# Shaping a nanobody against YbcV

The surface this nanobody covers on YbcV, an uncharacterized protein from Escherichia coli, is a patch of strands and adjoining loops. The strands offer aromatic, aliphatic and charged side chains, while the loops add glutamates and other polar groups.

Target sequence: MAQVAIFKEIFDQVRKDLNCELFYSELKRHNVSHYIYYLATDNIHIVLENDNTVLIKGLKKVVNVKFSRNTHLIETSYDRLKSREITFQQYRENLAKAGVFRWITNIHEHKRYYYTFDNSLLFTESIQNTTQIFPR

Starting nanobody: QVQLVESGGGLVQPGGSLRLSCAASGFKVKHYAMTWVRQAPGKGPEWIATIIFEGNTQYADSTKGRFTISRDNAKNTLYLQMTSLKPEDTALYYCARARDGRPGSLDFDYRGPGTQVTVSS

A model of the two together, with the target as the first chain:
Amino acid sequence: MAQVAIFKEIFDQVRKDLNCELFYSELKRHNVSHYIYYLATDNIHIVLENDNTVLIKGLKKVVNVKFSRNTHLIETSYDRLKSREITFQQYRENLAKAGVFRWITNIHEHKRYYYTFDNSLLFTESIQNTTQIFPR
Amino acid sequence: QVQLVESGGGLVQPGGSLRLSCAASGFKVKHYAMTWVRQAPGKGPEWIATIIFEGNTQYADSTKGRFTISRDNAKNTLYLQMTSLKPEDTALYYCARARDGRPGSLDFDYRGPGTQVTVSS
Repeated sequence: MAQVAIFKEIFDQVRKDLNCELFYSELKRHNVSHYIYYLATDNIHIVLENDNTVLIKGLKKVVNVKFSRNTHLIETSYDRLKSREITFQQYRENLAKAGVFRWITNIHEHKRYYYTFDNSLLFTESIQNTTQIFPR
Repeated sequence: QVQLVESGGGLVQPGGSLRLSCAASGFKVKHYAMTWVRQAPGKGPEWIATIIFEGNTQYADSTKGRFTISRDNAKNTLYLQMTSLKPEDTALYYCARARDGRPGSLDFDYRGPGTQVTVSS
């Protein structure tokens, strides 16, 4: 109960201040190992070092994830988001069209993994504090 | 502080099997992408297999079906089970902690010294 409120606040704060460095340091301070973002539902599943989990239910409109493995669309959409050519909502929609069911942000590795519905790895990125890629 | 130490190499006849071990210290293998790489005499490094932190595995075509990457998180150890060994599998085999995590990547922040595997009659 208190943990859900704590993590909701951490995600809400980064949405307001766009301070990714503080965001990742706060997750680490609260013993987060990784979090899983589900593109279809906007749900966030936080996994702690002790393997306990916290669910933050999404508030965004549900999108359909296609049965696809369009890695080119993932890569181009990732680049366009970084250059601010598209919005996060457009990025989320493009990932869903490309077949991304969920992404996993690994706090230890500073990496993000993008998976299909059937758990095929489509794309991996190194997390950079200047890149504002988080559930927004 | 991070160390990776391989063992289990040796001389084996064609068709034989070996299990390589990679003991890790200074970090937990369960949290990282871990990779096996081999380097034959006079050749560049060749990616063999990667296991990512969630346990998914990827394999190079040259060894797919014959080699299996696995880990024991309680012992903090990575394994490579090799079967149906051929003379062309002769190489120095080493484990590495992958920096970017992509299958086929040779970008690591730590690697072990390696263990020699020699497949010969």

The binder's CDR1 loop meets target Glu49, Asp51, Asn106, His108 and Glu109. Its CDR2 covers target Ile104 and Tyr113, and its CDR3 runs past target Lys111. Numbering is sequential along each chain, without an antibody scheme. All structures and outcomes here are computed predictions, and no binding has been measured.

Each variant is built from and compared with the incumbent, the best design so far.

## Y32E, F53W and R102N

What happens when two aromatic residues and a CDR3 arginine change together? The predicted effect is strongly negative. In the incumbent, binder Tyr32 rests against target His108 and Glu109, Phe53 nestles among target His34, Ile104, Asn106 and Tyr113, and binder Arg102 grazes target Thr124. The variant cannot be placed reliably. Disturbed aromatic packing is plausible, but no change can be blamed individually.

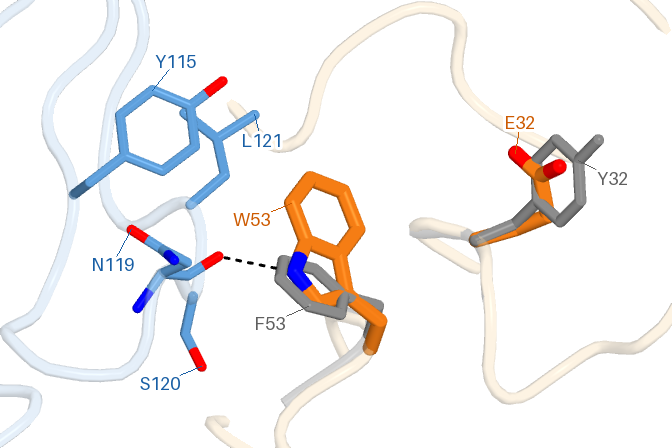
F53W and Y32E near target Tyr115, Asn119 and Leu121, with the old binder overlaid on the new pose, old side chains gray, new ones orange and target residues blue. Dashes in these pictures mark polar contacts in a single prediction; the text counts only contacts that most of the models share.

## D100S and P103E

Does moving a negative charge along CDR3 matter? The modelled interface improves, and this variant becomes the incumbent. Binder Ser100 only brushes target Lys111, as the aspartate does, and neither residue at 103 has a lasting contact. The contacts leave the gain unexplained.

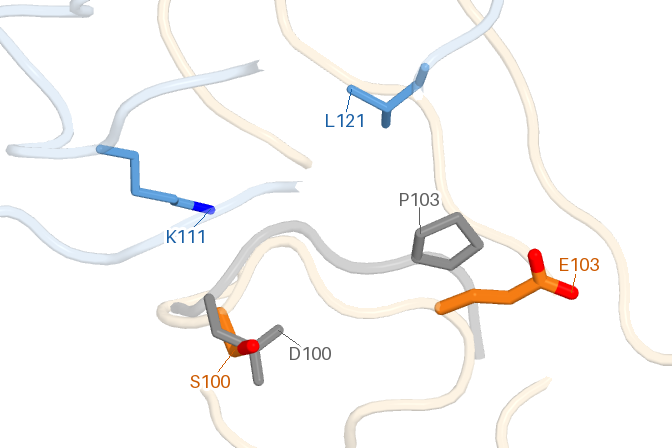
D100S and P103E with target Lys111 and Leu121.

## I52L, E54D and R99S

How do two conservative CDR2 changes fare alongside a smaller residue at 99? They are predicted to be advantageous, and all three are kept. Binder Leu52 preserves the packing against target Tyr113, and position 99 stays peripheral. Binder Glu54 has a salt bridge to target Arg102 and lies against Ile104 and Tyr115; Asp54 trades these for a hydrogen bond to Tyr115. Binder Asn56 also bonds to that tyrosine, and the Ser100 backbone to target Lys111. These bonds may underlie the gain, though no change is isolated.

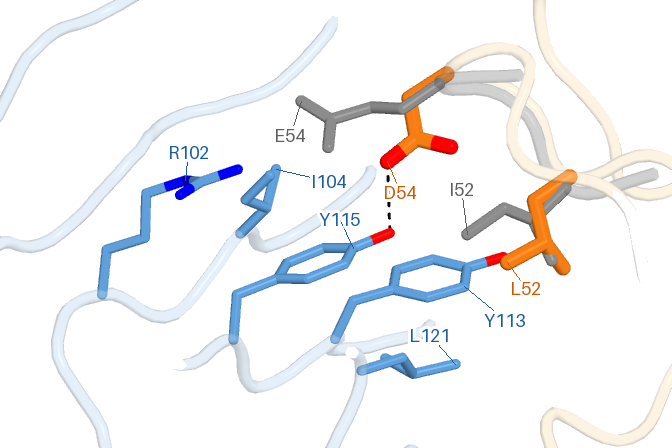
I52L and E54D with target Arg102, Ile104, Tyr113 and Tyr115.

## V29F and D54E

What if glutamate returns at 54 while position 29 becomes aromatic? The predicted effect is probably negative, so the incumbent stays. Neither residue at 29 steadily touches the target. Binder Glu54 keeps the bond to target Tyr115, but Asn56 loses its own, and Phe53 leaves target Ile104. These losses may outweigh gains such as a salt bridge from binder Lys28 to target Glu49.

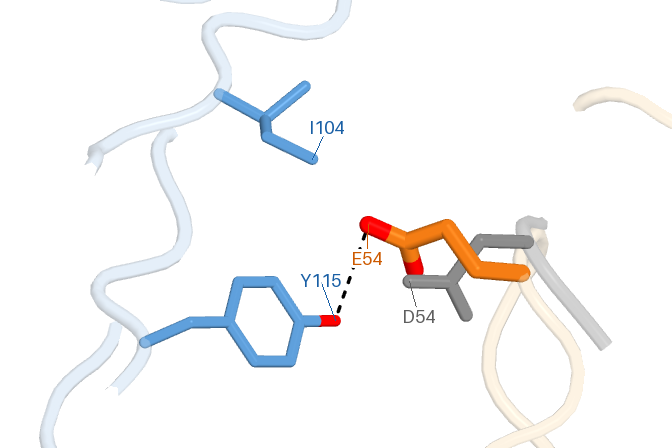
D54E with target Ile104 and Tyr115.

## S100E

What does a glutamate do at binder position 100? It is predicted to be tolerated, without clear benefit, and serine stays. Both residues bond to target Lys111 through the backbone, which may explain why this swap matters little.

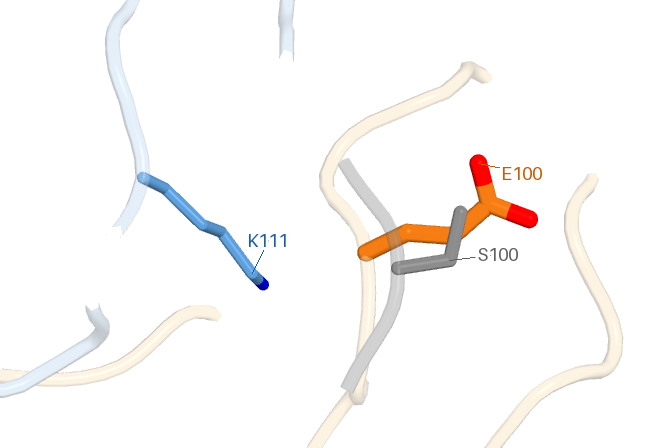
S100E beside target Lys111.

## A33I and F53Y

How does the design respond to a branched residue at 33 and a hydroxyl at 53? The modelled interface deteriorates sharply, leaving no dependable pose. Binder Ala33 bonds to target Glu109 through its backbone, an approach that isoleucine might obstruct. Tyrosine might equally misfit the site Phe53 occupies.

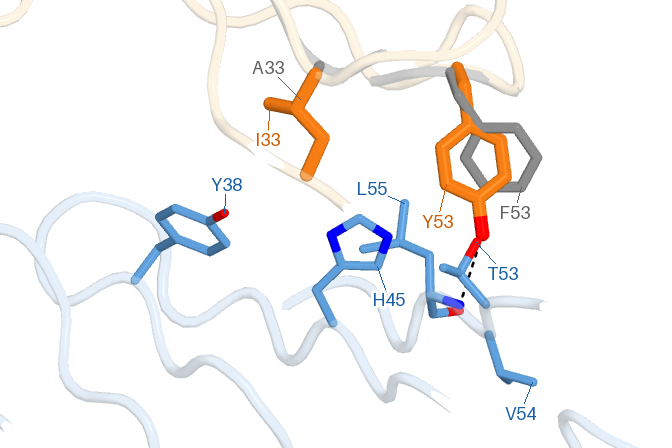
F53Y and A33I near target Tyr38, His45 and Leu55, with the old binder overlaid on the new pose.

## Y32K, S99Q and S100Y

What follows from a lysine in CDR1 and two larger CDR3 residues? The combination is predicted to be severely damaging. It replaces the binder ring lying against target His108 and Glu109 and adds bulk near target Lys111. With no trustworthy placement, the cause remains uncertain.

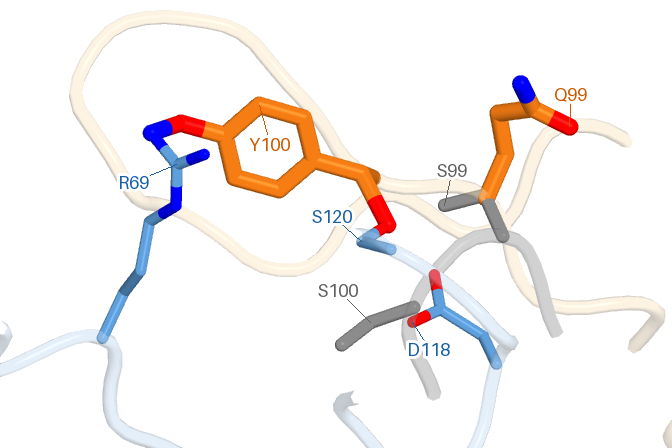
S100Y and S99Q near target Arg69, Asp118 and Ser120, with the old binder overlaid on the new pose.

## S99R

Does restoring arginine at 99 alone make a difference? The predicted effect is about neutral, and the incumbent stands. Binder Ser99 skims target Lys111 and Ser126, whereas Arg99 makes a backbone hydrogen bond to Lys111. An added contact need not make a better design.

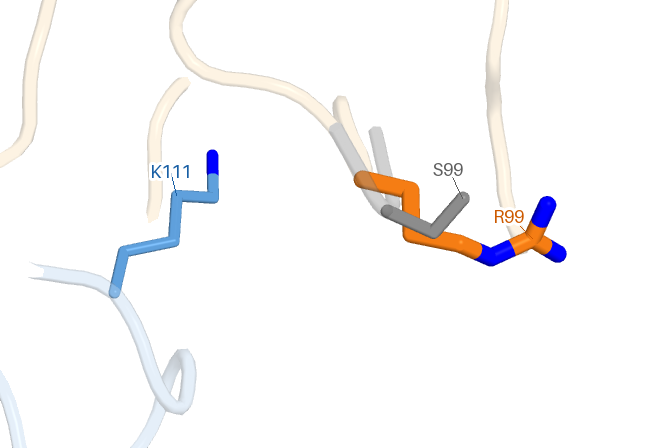
S99R beside target Lys111.

## A33H and S100W

What if rings replace two small residues? The modelled interface deteriorates greatly, and the binder's position becomes uncertain. In the incumbent, Ala33 and Ser100 make backbone bonds to target Glu109 and Lys111, respectively. Bulk at either site could hold the backbone away.

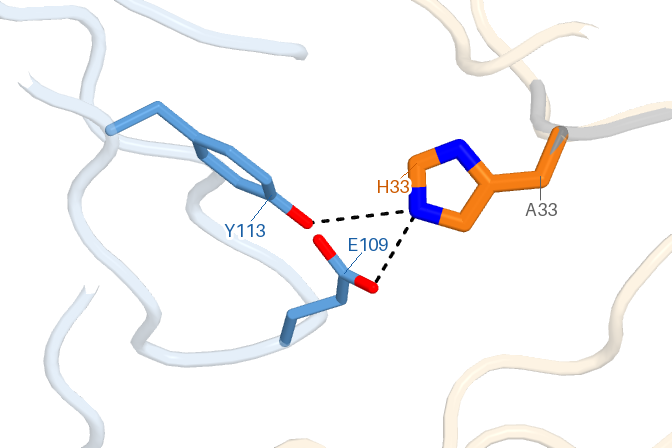
A33H near target Glu109 and Tyr113, with the old binder overlaid on the new pose.

## E103P

How does proline fare back at 103? The predicted effect is slightly positive, and the change is carried forward. Neither residue holds a target contact, but binder Asn56 gains packing against target Tyr115 and a hydrogen bond to Asn119. Proline may act indirectly by stiffening CDR3. The result also suggests that D100S drives the earlier paired gain.

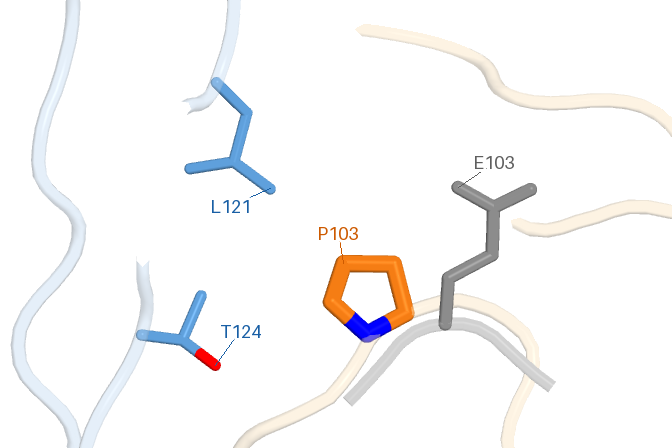
E103P with target Leu121 and Thr124.

## S99G and P103E

What comes of glycine at 99 with glutamate at 103? The pair is predicted to be mildly damaging and is dropped. Binder Gly99 gains a backbone bond to target Lys111, but Asn56 loses target Tyr115 and shifts its Asn119 bond to the backbone. Removing the proline could alone account for the decline.

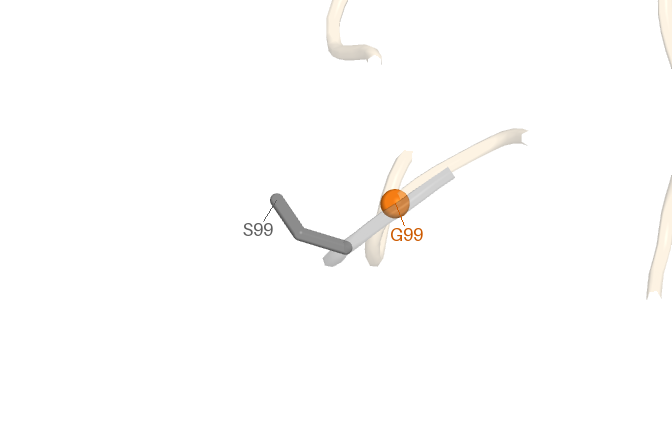
S99G, with no target residue close enough to draw.

## S99R and S100D

And if both serines revert to their starting residues? The modelled interface deteriorates, so the serines remain. The backbone bond to target Lys111 moves from binder position 100 to 99, while Phe53 loses packing with target Asn106, and Asn56 with target Tyr115. Since S99R alone appears neutral, Asp100 is the likelier cause. Charge alone is a poor explanation, because glutamate is tolerated there.

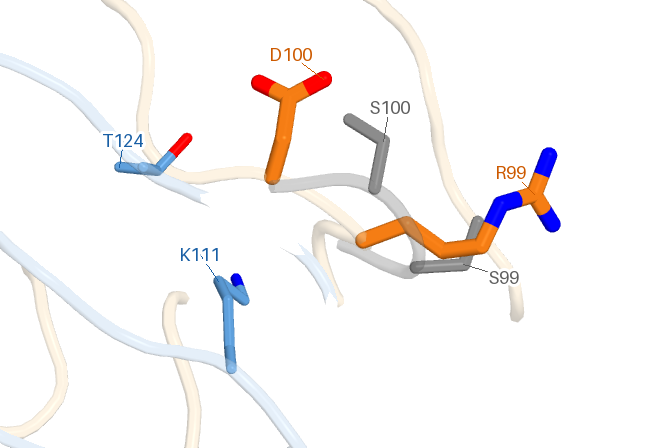
S99R and S100D with target Lys111 and Thr124.

## H31R and A98Y

What does arginine at 31 bring when paired with tyrosine at 98? The predicted effect is strongly negative. Binder His31 hydrogen-bonds to target Glu49, while Arg31 forms salt bridges with Glu49 and Asp51 and also bonds to target Ser33. Binder Tyr98 adds a backbone bond to target Lys111. However, binder Asn56 loses target Tyr115. The contacts do not explain so large a decline.

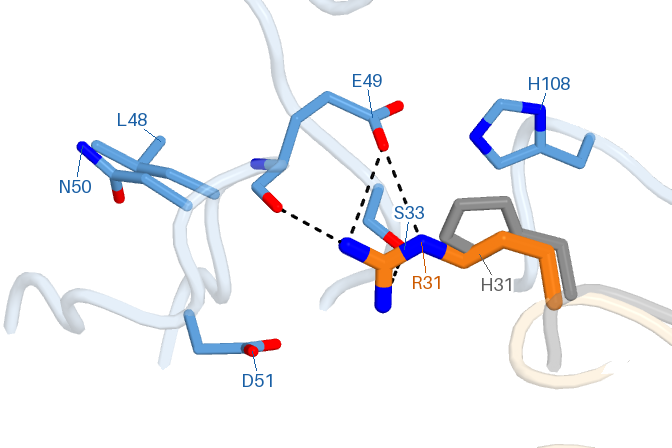
H31R with target Ser33, Glu49, Asp51 and His108.

## R102Y

Does an aromatic residue at binder position 102 alter the picture? It is predicted to be tolerated, with no clear gain, and is not adopted. Where arginine grazes target Thr124, tyrosine lies against it and bonds to its backbone. Binder Asn56 meanwhile loses target Tyr115, perhaps offsetting this.

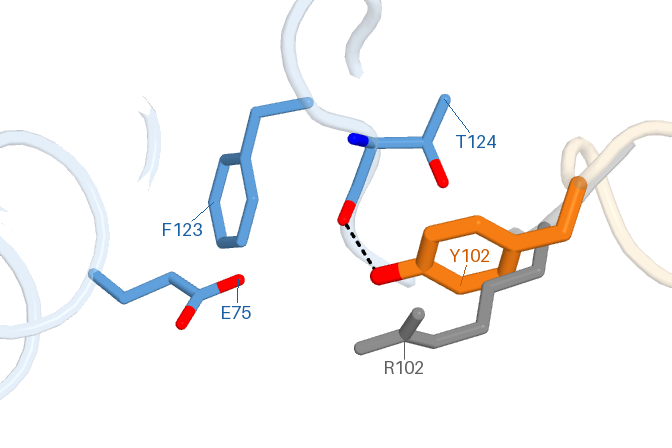
R102Y with target Glu75, Phe123 and Thr124.

## The resulting design

The best design carries I52L, E54D, R99S and D100S. Its modelled interface improves greatly over the start and is predicted with moderate confidence.

Final nanobody: QVQLVESGGGLVQPGGSLRLSCAASGFKVKHYAMTWVRQAPGKGPEWIATILFDGNTQYADSTKGRFTISRDNAKNTLYLQMTSLKPEDTALYYCARASSGRPGSLDFDYRGPGTQVTVSS

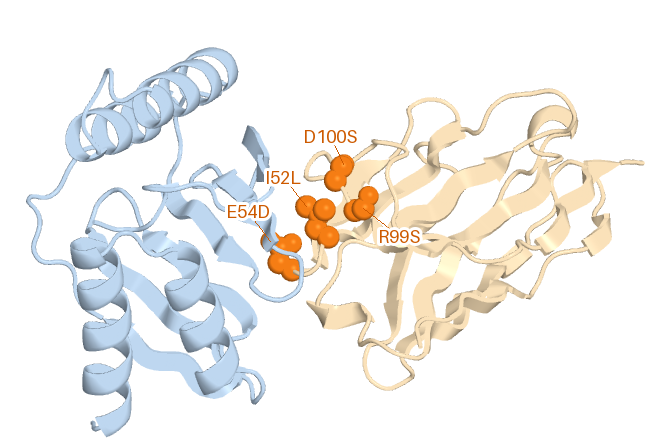
The final complex, with the target pale blue, the binder pale orange and side chains that differ from the start as orange spheres.

## What YbcV wants from a binder

The predictions favor keeping the starting CDR1 contacts: a positive Lys30 opposite target Asp51, His31 bonding to target Glu49 and Asn106, an aromatic Tyr32 against target His108 and Glu109, and a small Ala33. In CDR2 they favor hydrophobic Leu52 and Phe53 over the target's strands, with short polar Asp54 and Asn56 bonding to target Tyr115.

CDR3 appears more permissive. Serine or glutamate at 100 supplies a backbone bond to target Lys111, aspartate there seems unfavorable, and proline has a slight edge at 103. The predictions argue against combinations that replace binder Tyr32 or Phe53, or enlarge His31, Ala33 or Ala98, although none of those changes is tested alone.